# Designing a minibinder against an Lrp/AsnC family regulator

The binder covers a largely hydrophobic surface, bordered by charged residues, where an exposed β-strand runs beside a helix. This surface belongs to the target, an Lrp/AsnC family transcriptional regulator from Pseudorhodobacter. The 64-residue minibinder pairs its first strand with the target's strand and rests its helices alongside.

Target sequence: MQIDDTDRRILRHLLADPGLPNAQLAERAGVTGATCWRRLERMQAAGLIAPPAAVINWRAMGYEVEVSLRFNLDKTEPRAFDEFLAAAREVPEVIAIETFLGRVDVRLNVIARDMAQYQEIYRKRILTLPHIADIEALMLIATIKEESALPL

Starting binder sequence: SIKPYLVIRKHDNSDEYFKGLDKAFNELKHIKDLDEFKKEFKKVRKRFLKDFPDVELDLFQEIS

In silico complex, binder last:
Amino acid sequence: MQIDDTDRRILRHLLADPGLPNAQLAERAGVTGATCWRRLERMQAAGLIAPPAAVINWRAMGYEVEVSLRFNLDKTEPRAFDEFLAAAREVPEVIAIETFLGRVDVRLNVIARDMAQYQEIYRKRILTLPHIADIEALMLIATIKEESALPL
Amino acid sequence: SIKPYLVIRKHDNSDEYFKGLDKAFNELKHIKDLDEFKKEFKKVRKRFLKDFPDVELDLFQEIS
């Protein structure tokens, strides 16, 4: 599917403020509400826009610990990726799995209610994953809102 | 927003290590000011590495 200037205007404003009601998005893009809706529906059907997905605030749900674990696998094993990924999918506390071509082979996002639970998950479910060569952990500490400079 | 992460390499697995990590996490997690966070991180890192000198502990900031 090719997109035109009207489609690009709609997408620009959608990316800037994804929560806009259709009428406001249409107004900013300089089109009617009906045109905006039809263009978005066409782009979603063509796969240019993903369907809406929820982003969960895990900390607000009582998961105080969130860790991004970056792995290197022993690639002398031809089935290393397949076996690692299959095992990682069985870990309930792993909420995301990503693979890479680079210095990092696989990334797992892990949630836990507290550090004691994270320790148990790490020992019993993470270190037992097959073909691990190396682990680097990125532990999320906080989300700090940086104040933007006021134009005043 | 800014998301500070503790970057841990050469991850230890002892009970003492996880207790030390929990202490570091709890001292930093409520800090809402970036400059205060960086100052406290330097203190926490120095203390943590005294107890666990083989671990690498750094700060990574993700801006969104």

All structures and binding changes described here are computed predictions, not experimental observations. Each design adds mutations to the current lead, initially the starting binder, and is compared with it.

1. What happens with tryptophan in place of loop residue Asn13, which hydrogen-bonds to target Arg123, and leucine in place of first-helix Phe25, which rests on target Val65, Met115, Met139 and Ile141? The design is a poorer predicted binder and is dropped. Trp13 reaches target Tyr118, Tyr122, Ala137 and Met139 but holds Arg123 only through the backbone, while Leu25 loses Val65 and Met115. Either loss could outweigh the new packing.

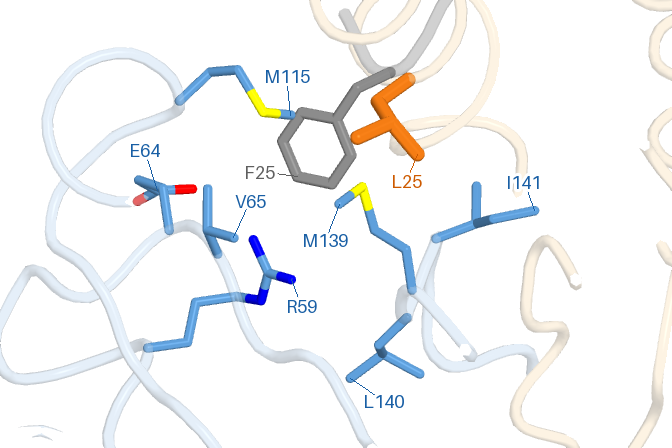
Leucine (orange) in place of Phe25 (gray), with target Arg59, Glu64, Val65, Met115, Met139, Leu140 and Ile141 in blue. Here and below, any dashes link polar atoms that lie close in one sampled model; only those that persist from model to model count as bonds in the text.

2. Asp22, in the binder's first helix, leans on target Met115. What does glutamate in place of Asp22 do? The mutation is predicted to be neutral, and the current lead stays. Glu22 keeps the same contact and charge, which probably explains why its extra length matters little.

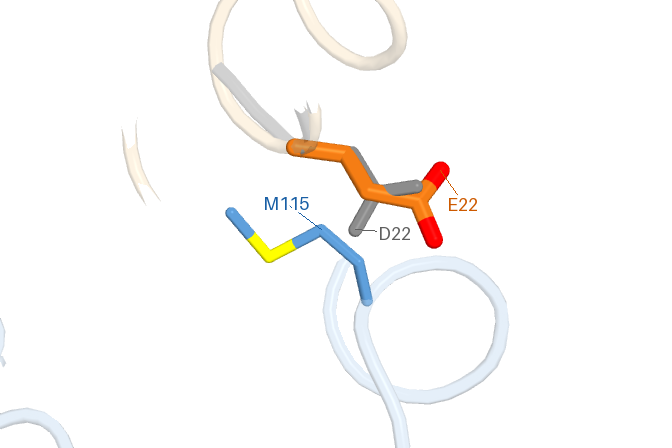
Glutamate in place of Asp22, beside target Met115.

3. At the start of the binder's first strand, Ile2 pairs its backbone with target Ile144 and touches Glu146. How does tryptophan in place of Ile2 fare? It ranks about the same and is not kept. Trp2 preserves those contacts and adds packing on Ile144, but binder Leu34 loses Ile144 and binder Phe25 loses target Val65. The gain and losses may cancel.

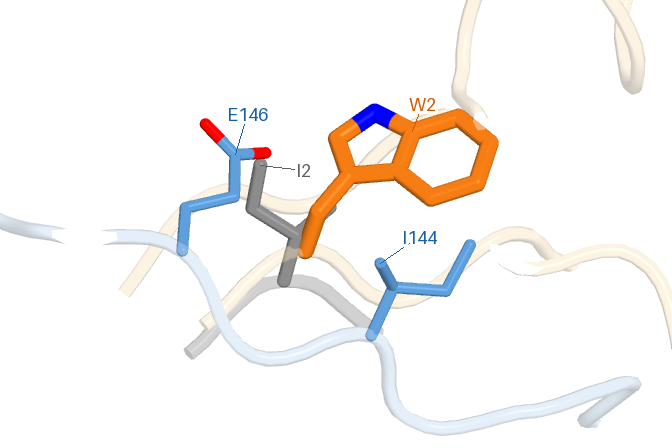
Tryptophan in place of Ile2, with target Ile144 and Glu146.

4. What about leucine in place of that same Ile2, together with tryptophan in place of Phe18, a first-helix residue lying against target Tyr118, Gln119 and Tyr122? Predicted binding is essentially unchanged, so the current lead stands. Leu2 adds packing on target Ile144, and Trp18 extends to Met115. However, binder Asp15 loses its hydrogen bond to Gln119, and binder Ile8 and Leu21 lose packing on target Ala137 and Met139, respectively. The larger ring seems to fit, though the pair brings no net benefit.

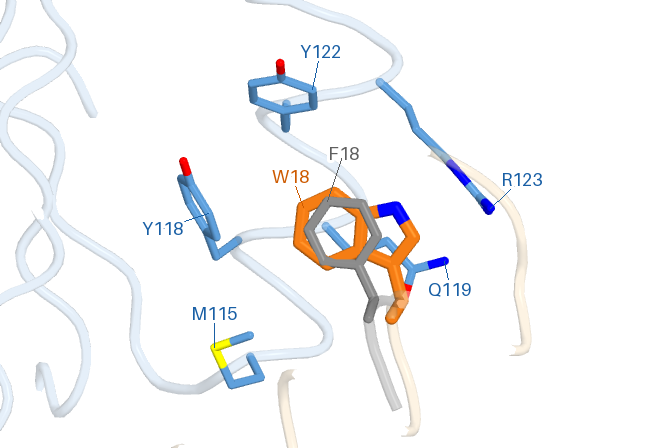
Tryptophan in place of Phe18, with target Met115, Tyr118, Gln119, Tyr122 and Arg123.

5. Leu28, in the binder's first helix, only grazes target Ile141. What follows from tryptophan in place of Leu28? The mutation is expected to reduce affinity and is discarded. Trp28 settles on Ile141 and binder Ile8 gains target Met139, but binder Phe25 loses target Val65. The bulky ring may disturb neighboring packing that already fits well.

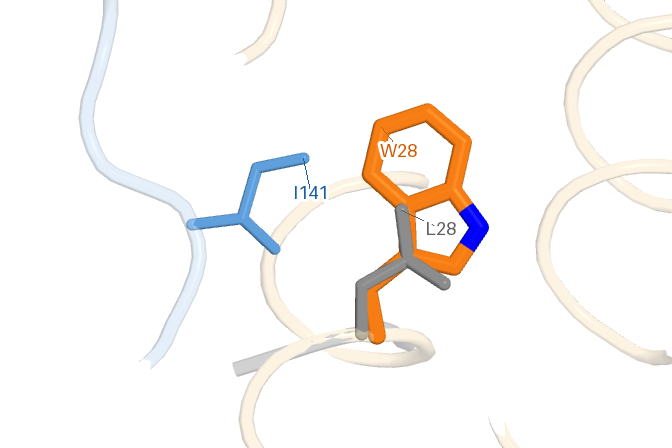
Tryptophan in place of Leu28, near target Ile141.

6. How does the binder respond to alanine in place of Leu21, which sits in the first helix against target Met115 and Met139? It is predicted to bind more weakly, so leucine stays. Ala21 scarcely reaches Met115, and binder Phe25 loses target Val65, although binder Leu28 gains target Ile141. A methyl group is probably too small to fill the space beside the methionines.

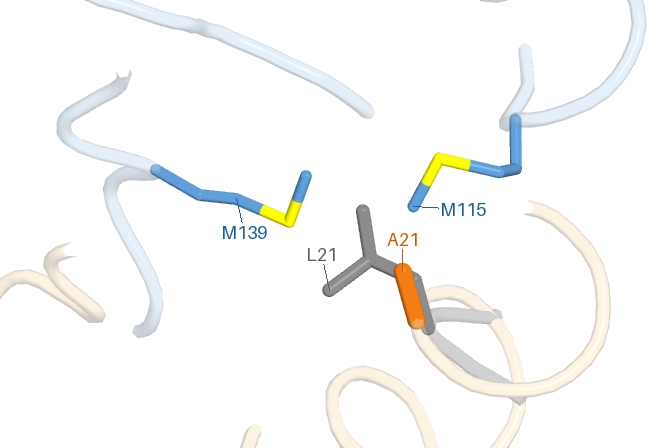
Alanine in place of Leu21, with target Met115 and Met139.

7. Asp15, in the binder's first helix, hydrogen-bonds to target Gln119 and forms a salt bridge with Arg123. What comes of glycine in place of Asp15, plus leucine in place of Ile2 beside target Ile144 and Glu146? The design ranks lower and is set aside. Leu2 keeps the old contacts, but Gly15 merely brushes Gln119, and binder Asn13 loses a hydrogen bond to Arg123. Binder Phe25 and Phe60 gain target Glu64 and Leu138, respectively. The lost polar bonds are the likelier cause, though the glycine is not tested alone.

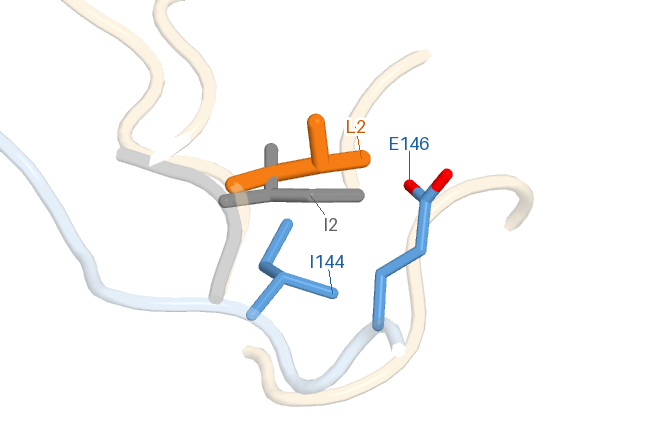
Leucine in place of Ile2, with target Ile144 and Glu146.

8. Midway along the binder's first strand, Leu6 pairs with the backbone of target Met139 and lies against Ile141. What is the effect of tyrosine in place of Leu6? It is predicted to be deleterious and is not adopted. Tyr6 keeps those contacts and adds packing on Met139, while binder Phe25 loses both Met139 and target Val65. The tyrosine plausibly competes with Phe25 for space.

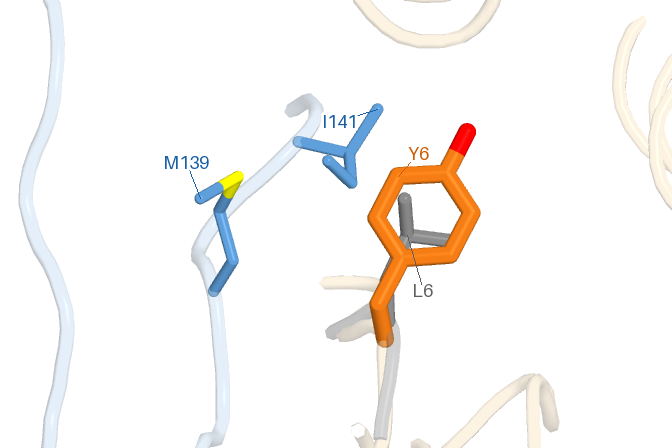
Tyrosine in place of Leu6, with target Met139 and Ile141.

9. In the same strand, Pro4 makes a backbone hydrogen bond with target Ile141 and touches Ala142 and Ile144. What does phenylalanine in place of Pro4 do? The design is predicted to bind more tightly and becomes the current lead. Phe4 bonds to the backbones of both Ile141 and Ala142 and rests on Ile144, which binder Leu34 no longer contacts. Proline lacks a backbone NH, so replacing it probably completes the strand pairing, and the ring may contribute too.

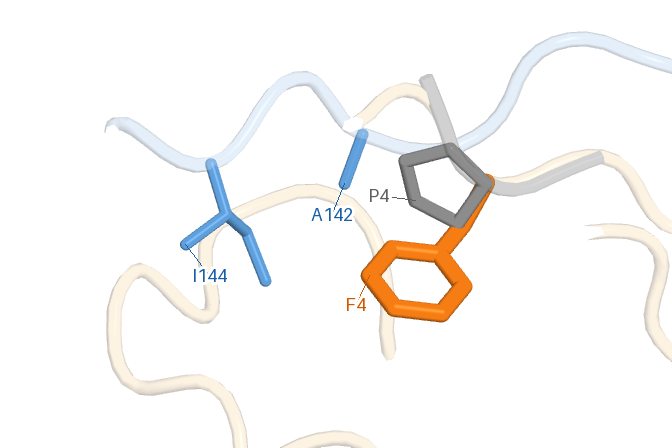
Phenylalanine in place of Pro4, with target Ala142 and Ile144.

10. In the loop after that strand, His11 contacts target Tyr122, Ile135 and Ala137, while Asp12 has no consistent partner on the target. How do glutamine in place of His11 and serine in place of Asp12 fare? The result is a better predicted binder, and both mutations join Phe4 in the current lead. Gln11 hydrogen-bonds to target Tyr118 and stays against Tyr122, which Ser12 just skims. Binder Phe18 gains target Met115, while binder Asn13 loses packing on target Arg123. The new hydrogen bond or the removal of a negative charge could be responsible, but their effects cannot be separated.

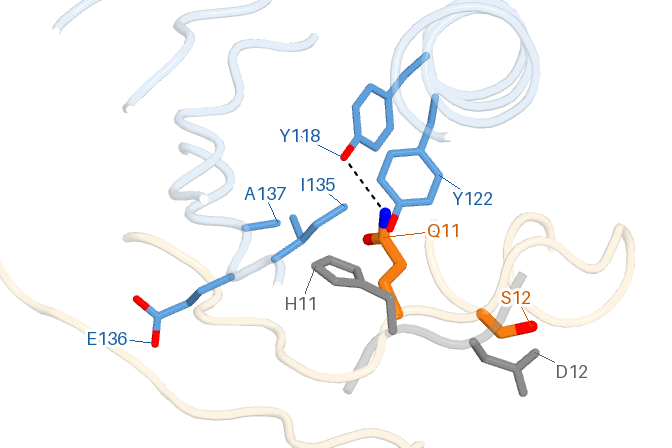
Glutamine in place of His11 and serine in place of Asp12, with target Tyr118, Tyr122, Ile135, Glu136 and Ala137.

11. What happens with tyrosine in place of Lys32, a binder loop residue in marginal contact with target Ile144? The design ranks about level with the current lead, which is retained. Tyr32 also only grazes Ile144, and binder Phe25 loses target Val65. The position is probably too peripheral for a ring to help.

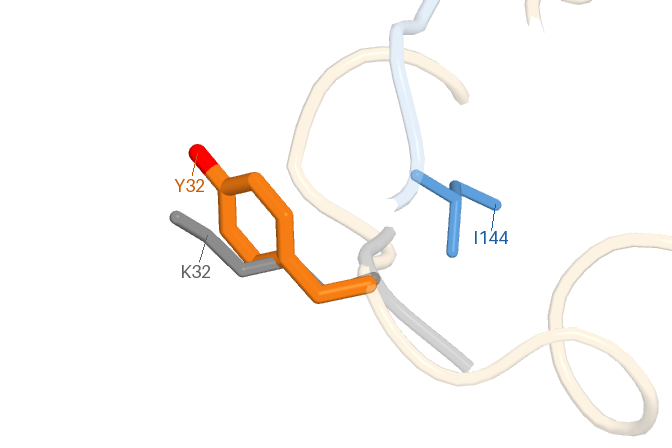
Tyrosine in place of Lys32, near target Ile144.

12. Binder Ile8 pairs with the backbone of target Ala137, and first-helix Lys29 forms a salt bridge with target Glu64. What results from tryptophan in place of Ile8 and glutamine in place of Lys29? The design is predicted to bind far more weakly and is dropped. Trp8 keeps the strand pairing and presses on target Ala137 and Met139, while Gln29 trades the salt bridge for a hydrogen bond to target Arg59. Crowding by the ring, loss of the charge pair or both may be to blame.

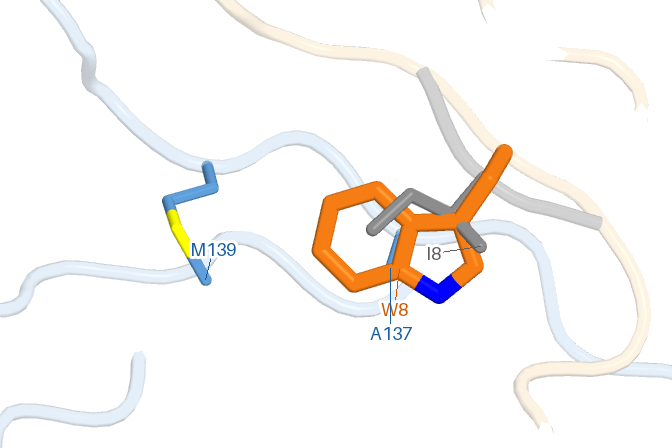
Tryptophan in place of Ile8, with target Ala137 and Met139.

13. Phe37, in the binder's second helix, covers target Ile141 and Ala142, while Leu28 hardly reaches Ile141. How does a design with threonine in place of Phe37 and tyrosine in place of Leu28 rank? It ranks lower, and neither mutation is kept. Tyr28 meets Ile141, but Thr37 only skims Ala142 and target Ile144. Binder Phe4 and Leu34 gain packing nearby, whereas binder Arg9 and Gln11 lose their bonds to target Asp134 and Tyr118, respectively. The added packing apparently cannot replace the missing ring and polar bonds.

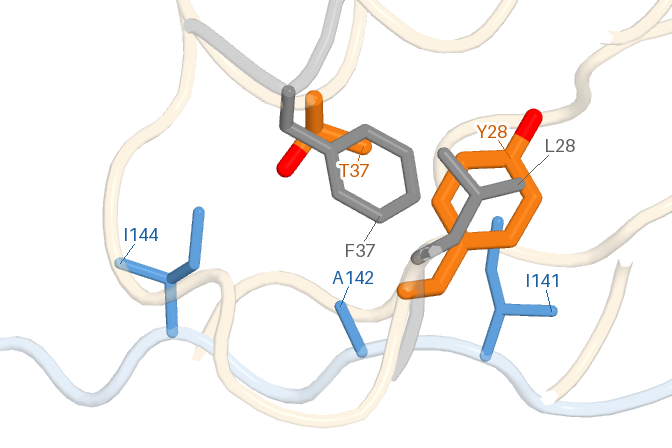
Threonine in place of Phe37 and tyrosine in place of Leu28, with target Ile141, Ala142 and Ile144.

14. In the current lead, Asn13 makes a backbone hydrogen bond to target Arg123 and touches Leu127. What does tryptophan in place of Asn13 do alone? It is expected to reduce affinity, so asparagine remains. Trp13 keeps the backbone bond but exchanges Leu127 for target Tyr118. This agrees with design 1 and suggests that the loop is better served by a small polar residue.

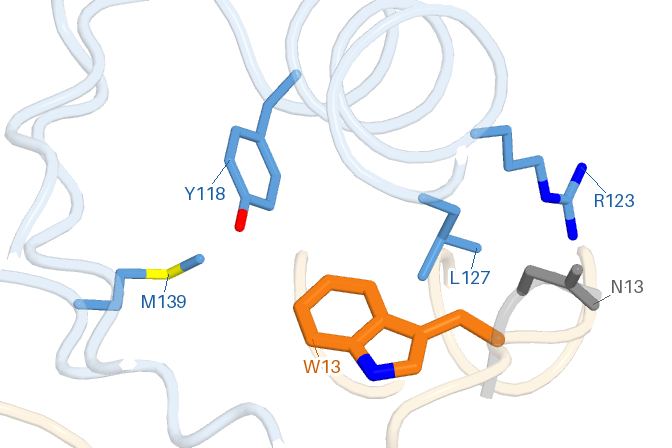
Tryptophan in place of Asn13, with target Tyr118, Arg123, Leu127 and Met139.

15. What is the effect of isoleucine in place of Lys10, a binder loop residue that only brushes target Ile135? The mutation is predicted to be strongly deleterious and is rejected. Ile10 makes no lasting target contact. Elsewhere, binder Arg9 loses its salt bridge to target Asp134, Gln11 its bond to target Tyr118, and Phe25 its packing on target Met139. Residue 10's own contacts do not explain the drop, but a β-branched side chain may reshape the loop and displace its neighbors.

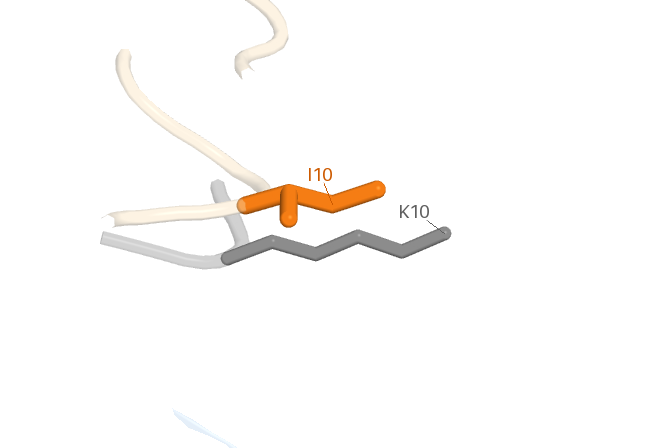
Isoleucine in place of Lys10, with no target residue near enough to be drawn.

16. What follows from arginine in place of Asp15, the partner of target Gln119 and Arg123, with leucine in place of Asp22, which touches target Met115? The design is a poorer predicted binder, leaving the current lead unchanged. Leu22 still contacts Met115, but Arg15 loses both polar bonds. Binder Asn13 swaps its backbone bond to Arg123 for packing, and binder Phe25 loses target Val65. As in design 7, losing the acid at position 15 is a plausible cause, perhaps compounded here by repulsion from Arg123.

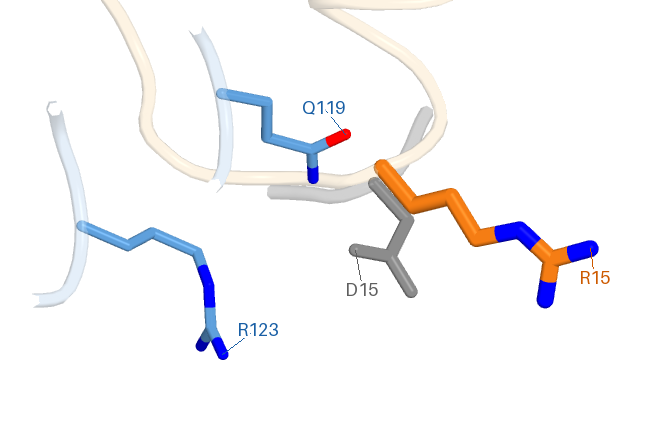
Arginine in place of Asp15, with target Gln119 and Arg123.

The best design overall is design 10, which carries Phe4, Gln11 and Ser12. It ranks far higher than the starting binder, and its interface is predicted with confidence.

Final binder sequence: SIKFYLVIRKQSNSDEYFKGLDKAFNELKHIKDLDEFKKEFKKVRKRFLKDFPDVELDLFQEIS

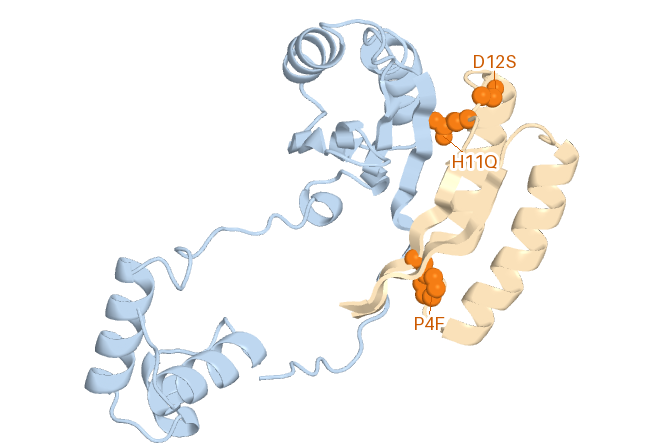
The final complex, with the target in pale blue, the binder in pale orange and the side chains that differ from the start as orange spheres.

Against this target, the predictions favor a binder strand whose positions 2, 4, 6 and 8 pair with the target backbone between Ala137 and Ile144. Phenylalanine is preferred to proline at position 4, probably in part because it supplies a backbone NH. Beside the strand, they favor well-fitted hydrophobic side chains: binder Phe18 against the target helix, Leu21 and Phe25 over target Met115 and Met139, and Leu6 and Phe37 on target Ile141.

Around this core, the favored residues are polar and complementary. Binder Arg9 meets target Asp134 and Glu136, Asp15 meets target Gln119 and Arg123, and Lys29 meets target Glu64, though none of these is tested alone. The binder loop does best with Lys10, Asn13 and the Gln11–Ser12 pair, while the changes tried at positions 2, 22 and 32 offer no predicted gain.

The predictions argue against shrinking Leu21, putting isoleucine at position 10, or adding bulky rings at positions 6, 13 and 28. Less certainly, because these mutations come in pairs, they also disfavor tryptophan at position 8 and smaller residues at positions 25 and 37. On this surface, extra packing often seems to come at the expense of contacts the binder already makes.